How does a binder grip a largely helical surface where charged, small polar and oily side chains lie close together? Covering the oily groups pays, but stripping water from a polar neighbour costs energy unless it finds a new partner. That is the problem posed here by a carrier domain-containing protein from Actinomycetes, and we approach it through a ranked series of nanobody variants.

The target sequence is: MTGSVTTMIIEILTGKFEIPAEEVSRGTVFDDLAVDSLALLEMSLILEKRLGVSIEEGVLHSQQTIDEAAQVVEGLGAPAATGSAAA

The starting nanobody is: QVQLQESGGGLVQPGGSLRLSCAASGFTISTSLMSWVRQAPGEGREWVSDIIVGIGMTFYADSVKGRFTIARDNVKNTLYLLMDSLKSDDTAVYYCARLSDDGNPFAEDGYHWGQGTQVTVSS

Modelled complex:
């Protein structure tokens, strides 16, 4: 479910990182929120645990928007097949 | 025990409107990520909308953007989906869902699901 990763990233930013909700939107760039490389690493670990994916260093970076980061992560965790009858 | 109960589905003509409700118990929606997901006959589940209830921030699939509105009432512990300008392609069972604290949003077992409410858009 593709929209859930964007929502999850925003939940992490406003919750765990305590960034004010009025500063965050889908088009916000991480650098504009002062999200540094340590914060991005922490977010990557949370997403890896929740999504069951591997996020290599450099995949998430401060010049991305929240939507761009979500799309990259969705590509890593997209289901291989949904409801397929082929086996 | 987490429970979600949807209501408000029915038969409606194209261009019509419906309001779905999702009564939640066993948890407080105000601290939750909540979703509407739909499933048409013979299809997989399709994400419709999310809300981060605590901050009121909402997200929509492109197929429903501008026509559907997700809303909440924290006092009633209830989630809503307001559907306008309904089309035949909107015919589906609509589920309310809560992503578990450690749930995987790509896996159906990462969510708590309601029973669903049928929406039929037919001319």
């Amino acid at each position: 479910m593709t929209g859930s990763v964007t929502t999850m990233i925003i939940e992490i930013l406003t919750g765990k990182f305590e960034i004010p909700a009025e500063e965050v939107s889908r088009g916000t760039v991480f650098d504009d929120l002062a999200v540094d490389s340590l914060a991005l690493l922490e977010m990557s670990l949370i997403l890896e645990k929740r999504l069951g994916v591997s996020i290599e260093e450099g995949v998430l970076h401060s010049q991305q928007t929240i939507d761009e980061a979500a799309q990259v992560v969705e590509g890593l965790g997209a289901p291989a097949a949904t409801g397929s009858a082929a086996a | 025990q987490v429970q979600l109960q949807e209501s408000g589905g029915g038969l409606v003509q194209p261009g019509g409107s419906l309001r779905l409700s999702c009564a939640a118990s066993g948890f407080t929606i105000s601290t939750s990520l909540m979703s509407w997901v739909r499933q048409a006959p013979g299809e997989g589940r399709e994400w419709v909308s999310d809300i981060i209830v605590g901050i009121g921030m909402t997200f929509y699939a492109d197929s429903v953007k501008g026509r559907f509105t997700i809303a909440r009432d924290n006092v009633k512990n209830t989630l809503y989906l307001l559907m306008d300008s309904l089309k035949s392609d909107d015919t589906a069972v609509y589920y309310c869902a809560r992503l578990s604290d450690d749930g995987n949003p790509f896996a159906e077992d990462g969510y708590h699901w309601g029973q669903g409410t049928q929406v039929t858009v037919s001319s």

All structures and binding effects here are model predictions, so experiments might show something different. Numbering runs sequentially along each chain, not by an antibody scheme. Each step makes one mutation in the parent, the best design so far.

Does N104K, in the binder's CDR3 loop, do anything to binding at all? Not really, it is predicted to be neutral, and the start remains the parent. Neither version can be placed reliably on the target, so we cannot say what the added charge meets.

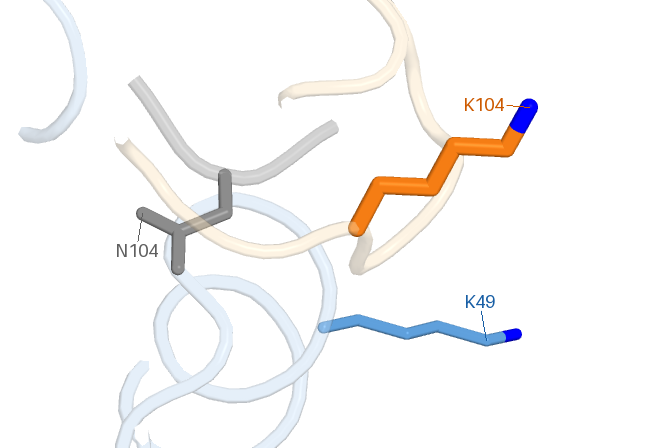
N104K is shown with target K49, the old binder overlaid on the new pose, with the old side chain gray, the new one orange and target residues blue. Here and below, any dashes link polar atoms that lie close in one sampled model; only those that persist from model to model count as bonds in the text.

How does D50I, in CDR2, affect recognition of the target? Predicted recognition suffers, so aspartate stays. A carboxylate gives way to a branched hydrocarbon that cannot hydrogen bond, but without a dependable pose, contacts cannot explain the loss.

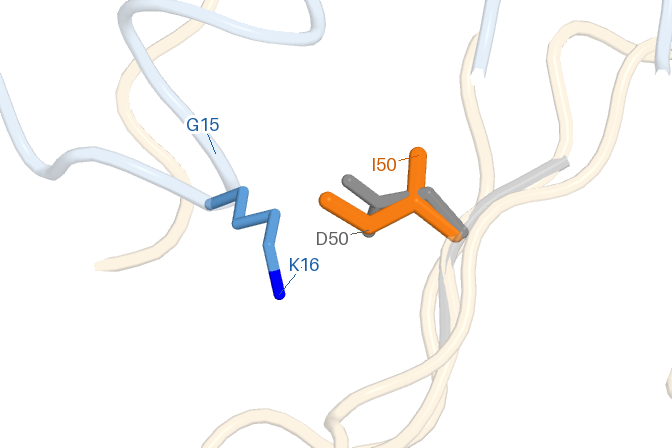
D50I is overlaid on the new pose, with target G15 and K16.

Is N104R likely to harm binding? No, it is predicted to be neutral, and the parent stands. The placement is still uncertain, and arginine, like lysine, gives no sign that positive charge helps here.

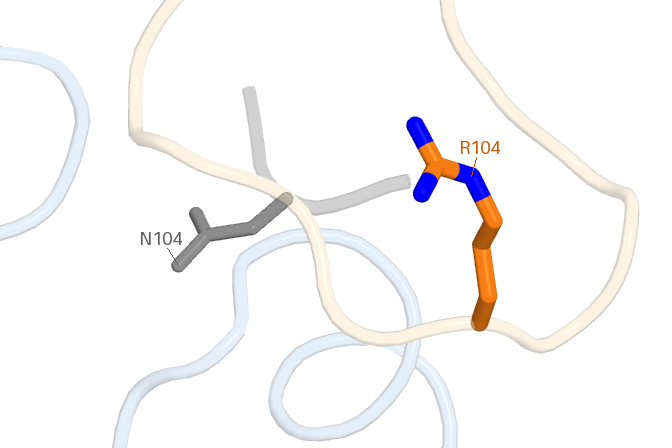
N104R is overlaid on the new pose, with no target residue close enough to draw.

Suppose someone swaps in D102E, also in CDR3. Is that an upgrade? No, the prediction is more of a wash, and it is not kept. The same charge reaches one carbon further, with no trustworthy pose before or after.

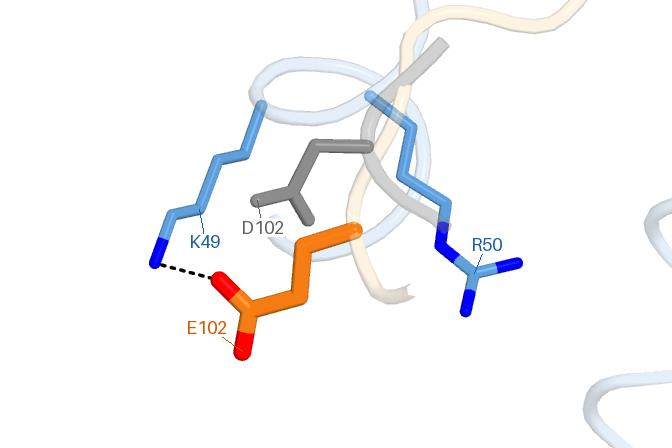
D102E is shown with target K49 and R50.

Briefly, what does D50N do to binding? It is predicted to impair it, so we keep the parent. Again the pose is unresolved. Since the similarly shaped asparagine loses ground, as isoleucine does, the negative charge may be what matters.

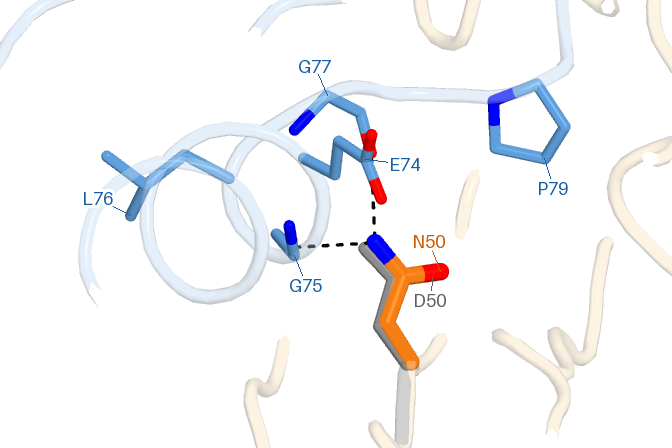
D50N is overlaid on the new pose, with target E74, G75, L76, G77 and P79.

What would you predict for M57K, in CDR2? Complex formation is predicted to be disfavoured, and methionine stays. There are no reliable contacts to compare, though a flexible, oily side chain may be easier to bury than a charged one.

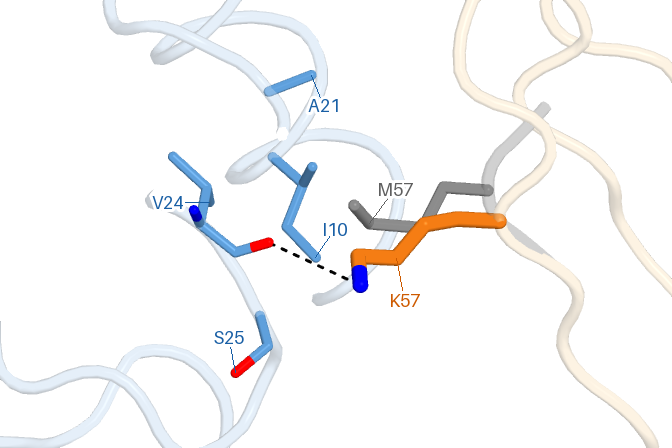
M57K is shown with target I10, A21, V24 and S25.

Does P105T, in CDR3, change binding at all? Not really, it is computed to be neutral and is set aside. The proline parent has no settled placement, and threonine only grazes target R50, apparently too little to matter.

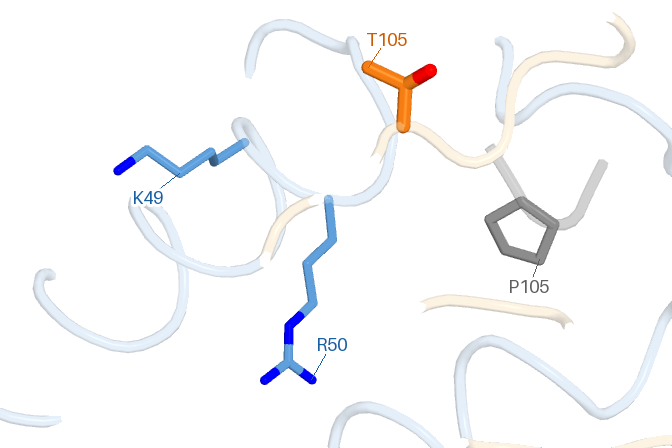
P105T is overlaid on the new pose, with target K49 and R50.

What effect does P105D have on recognition? Predicted recognition looks essentially the same, so the start is still the parent. Proline's contacts remain unknown, and aspartate finds no lasting partner on the target.

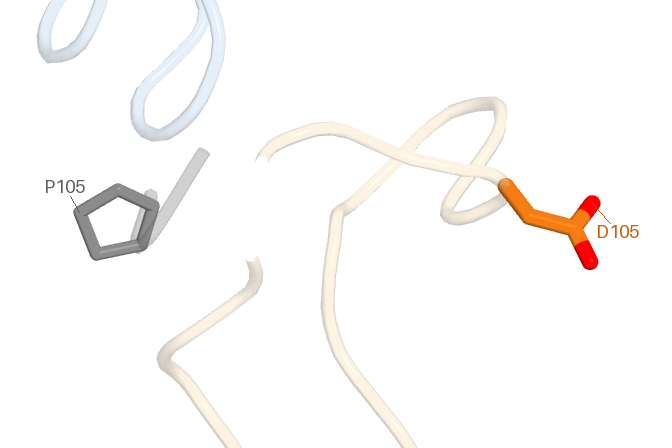
P105D is overlaid on the new pose, with no target residue near enough to show.

Is G54R, in CDR2, likely to be harmful? No, it is predicted to be beneficial, and this variant becomes the parent. Where the glycine version has no dependable pose, arginine forms a salt bridge with target E11 and a hydrogen bond to target T14. These lie about a helical turn apart, and a long, positive side chain reaching both plausibly anchors the loop.

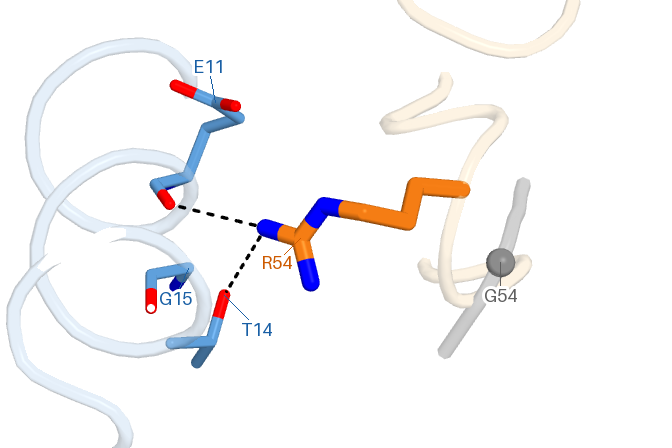
G54R is shown with target E11, T14 and G15.

Suppose we put F106L into CDR3. Is that an upgrade? Yes, a predicted upgrade, and it is carried forward. Phenylalanine makes no consistent contact, whereas leucine nestles against target V5, L51, E74 and G77, and binder P105 now rests on target S4. Leucine's shape seems to suit this partly oily patch better than a broad, flat ring does.

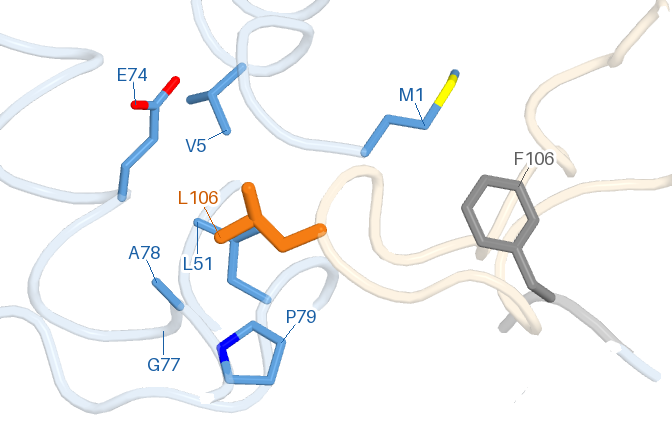
F106L is overlaid on the new pose, with target residues including V5, L51, E74 and G77.

What does P105V do? It greatly impairs predicted binding and is dropped. In this parent, proline lies against target S4, M8 and L51 and shares a backbone hydrogen bond with target M1. Valine holds none of these, the pose shifts, and binder W47, I55 and G103 lose contacts too. The proline ring probably shapes the docked loop; the earlier, neutral replacements may have had no settled interface to disturb.

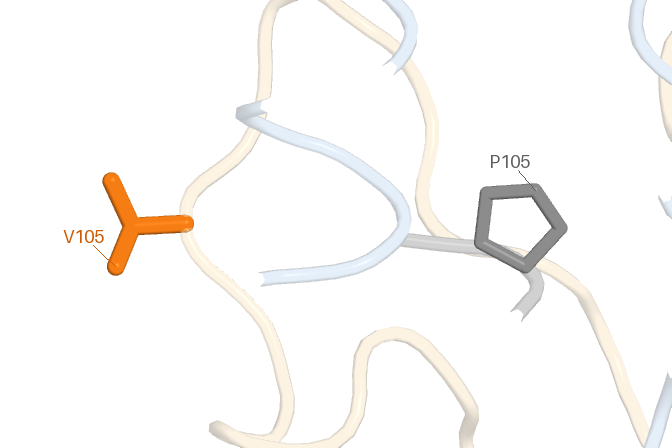
P105V is overlaid on the new pose, with no target residue within drawing range.

What do you expect from D101W, in CDR3? Complex formation is predicted to be disfavoured, so the parent stands. Aspartate's backbone hydrogen bond to target R50 gives way to tryptophan leaning on that arginine. The pose moves, binder G103 loses its bond to target R50, and binder N104 lets go of target L51. The bulky ring seems to cost more in loop geometry than it earns in packing.

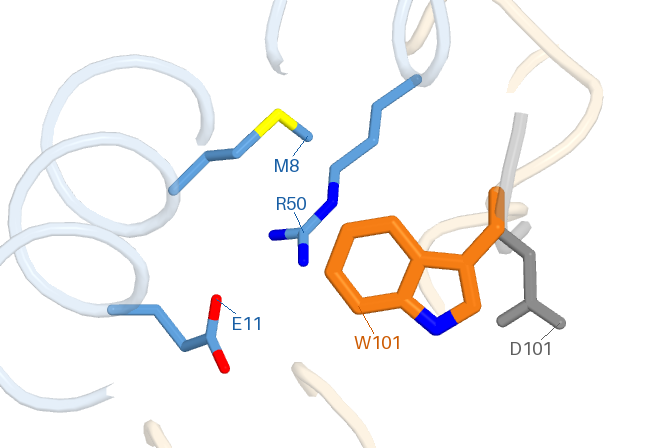
D101W is overlaid on the new pose, with target M8, E11 and R50.

Does S35W, in CDR1, do anything to binding? Yes, it is predicted to strengthen it, and it joins the parent. Serine only brushes target S4, while tryptophan covers both S4 and T7. Binder L33 gains packing against target E11, and binder P105 gains a backbone hydrogen bond to target S4, although binder D50 loses its bond to that serine. The small target side chains presumably leave room for a large ring.

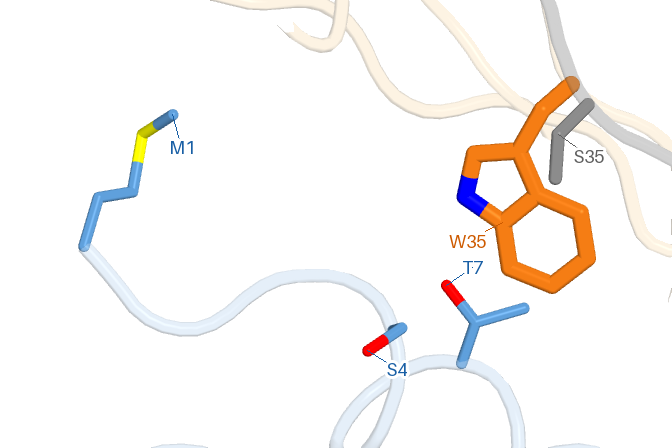
S35W is shown with target M1, S4 and T7.

How does L106I bear on recognition? Predicted recognition suffers badly, and leucine stays. Leucine sits against target V5, L51 and E74, but isoleucine keeps no steady hold. The binder shifts, bringing its L33 and L99 onto target M8 while its I55 and M57 leave target A21 and I10, respectively. The two side chains match in size, so branching next to the backbone is the likely trouble.

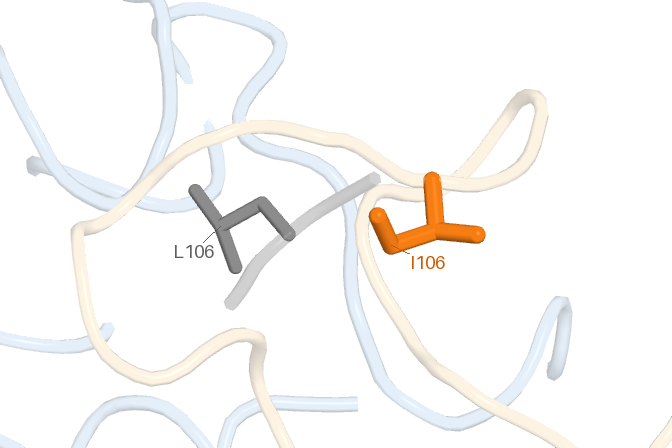
L106I is overlaid on the new pose, with no target residue close enough to appear.

Is G103V, in CDR3, likely to hurt binding? Yes, it is predicted to be very harmful, and glycine is retained. Glycine's backbone hydrogen bonds to target R50, whereas valine merely skims target K49 and R50. In the altered pose, binder S100 and D101 also lose their bonds to target R50, and binder R54 loses its salt bridge, despite new packing elsewhere. The loop may need a bend that glycine adopts easily and valine resists.

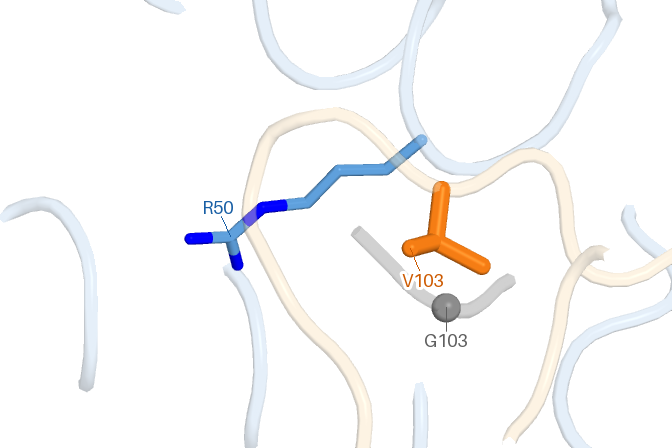
G103V is shown with target R50.

Suppose we make D101E. Is that an upgrade? No, it is modelled as a wash, and the parent is unchanged. Glutamate keeps aspartate's backbone hydrogen bond to target R50, and binder L106 picks up target G77. A bond made through the backbone can presumably tolerate a similar side chain, though not tryptophan.

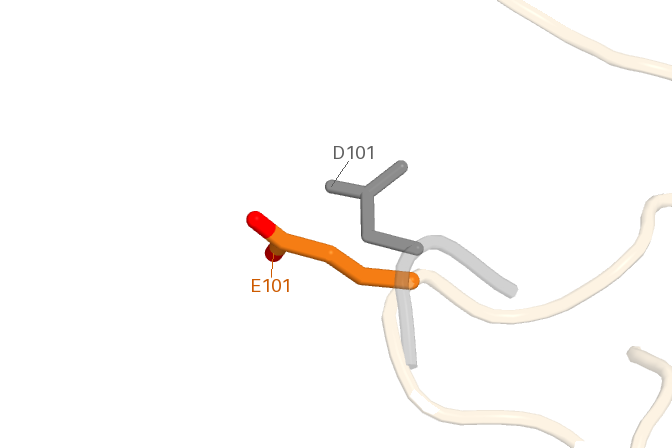
D101E is shown with no target residue near enough to draw.

Briefly, what about I55N, in CDR2? It sharply impairs predicted binding and is discarded. Isoleucine rests on target T14 and A21; asparagine scarcely reaches A21, and the pose changes. Both target residues offer methyl groups, which probably suit a hydrocarbon better than an amide.

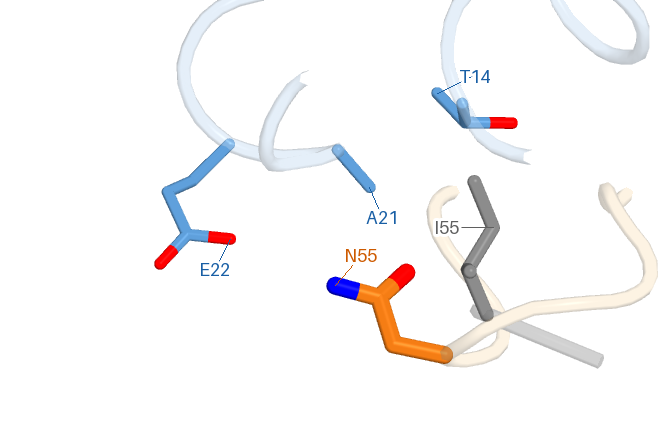
I55N is shown with target T14, A21 and E22.

The best design overall carries S35W, G54R and F106L. It ranks far above the start, and its interface is predicted with moderate confidence.

Its sequence is: QVQLQESGGGLVQPGGSLRLSCAASGFTISTSLMWWVRQAPGEGREWVSDIIVRIGMTFYADSVKGRFTIARDNVKNTLYLLMDSLKSDDTAVYYCARLSDDGNPLAEDGYHWGQGTQVTVSS

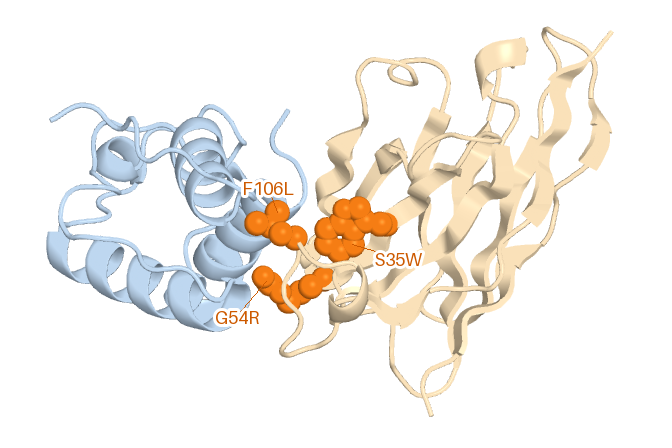
The whole final complex shows the target in pale blue and the binder in pale orange, with the side chains from S35W, G54R and F106L as orange spheres.

So what does this target want from a binder? Along the target helix running from S4 to T14, the predictions favour a large ring at binder position 35, over target S4 and T7, and arginine at 54, paired with target E11 and T14. Hydrophobic binder residues L33, I52, I55, M57 and F59 cover that helix and nearby target A21. Aspartate is preferred at binder position 50, where it ends up hydrogen bonded to target T7.

In CDR3, the predictions favour preserving shape. The backbones of binder S100, D101 and G103 engage target R50, binder N104 holds target L51, and proline at 105 and leucine at 106 together cover target S4, V5, M8, L51 and E74. They argue against an amide at binder position 55, lysine at 57, loss of the acid at 50 and a bulky ring at 101 or 106. In the docked loop, they weigh heavily against side chains that branch next to the backbone at 103, 105 or 106.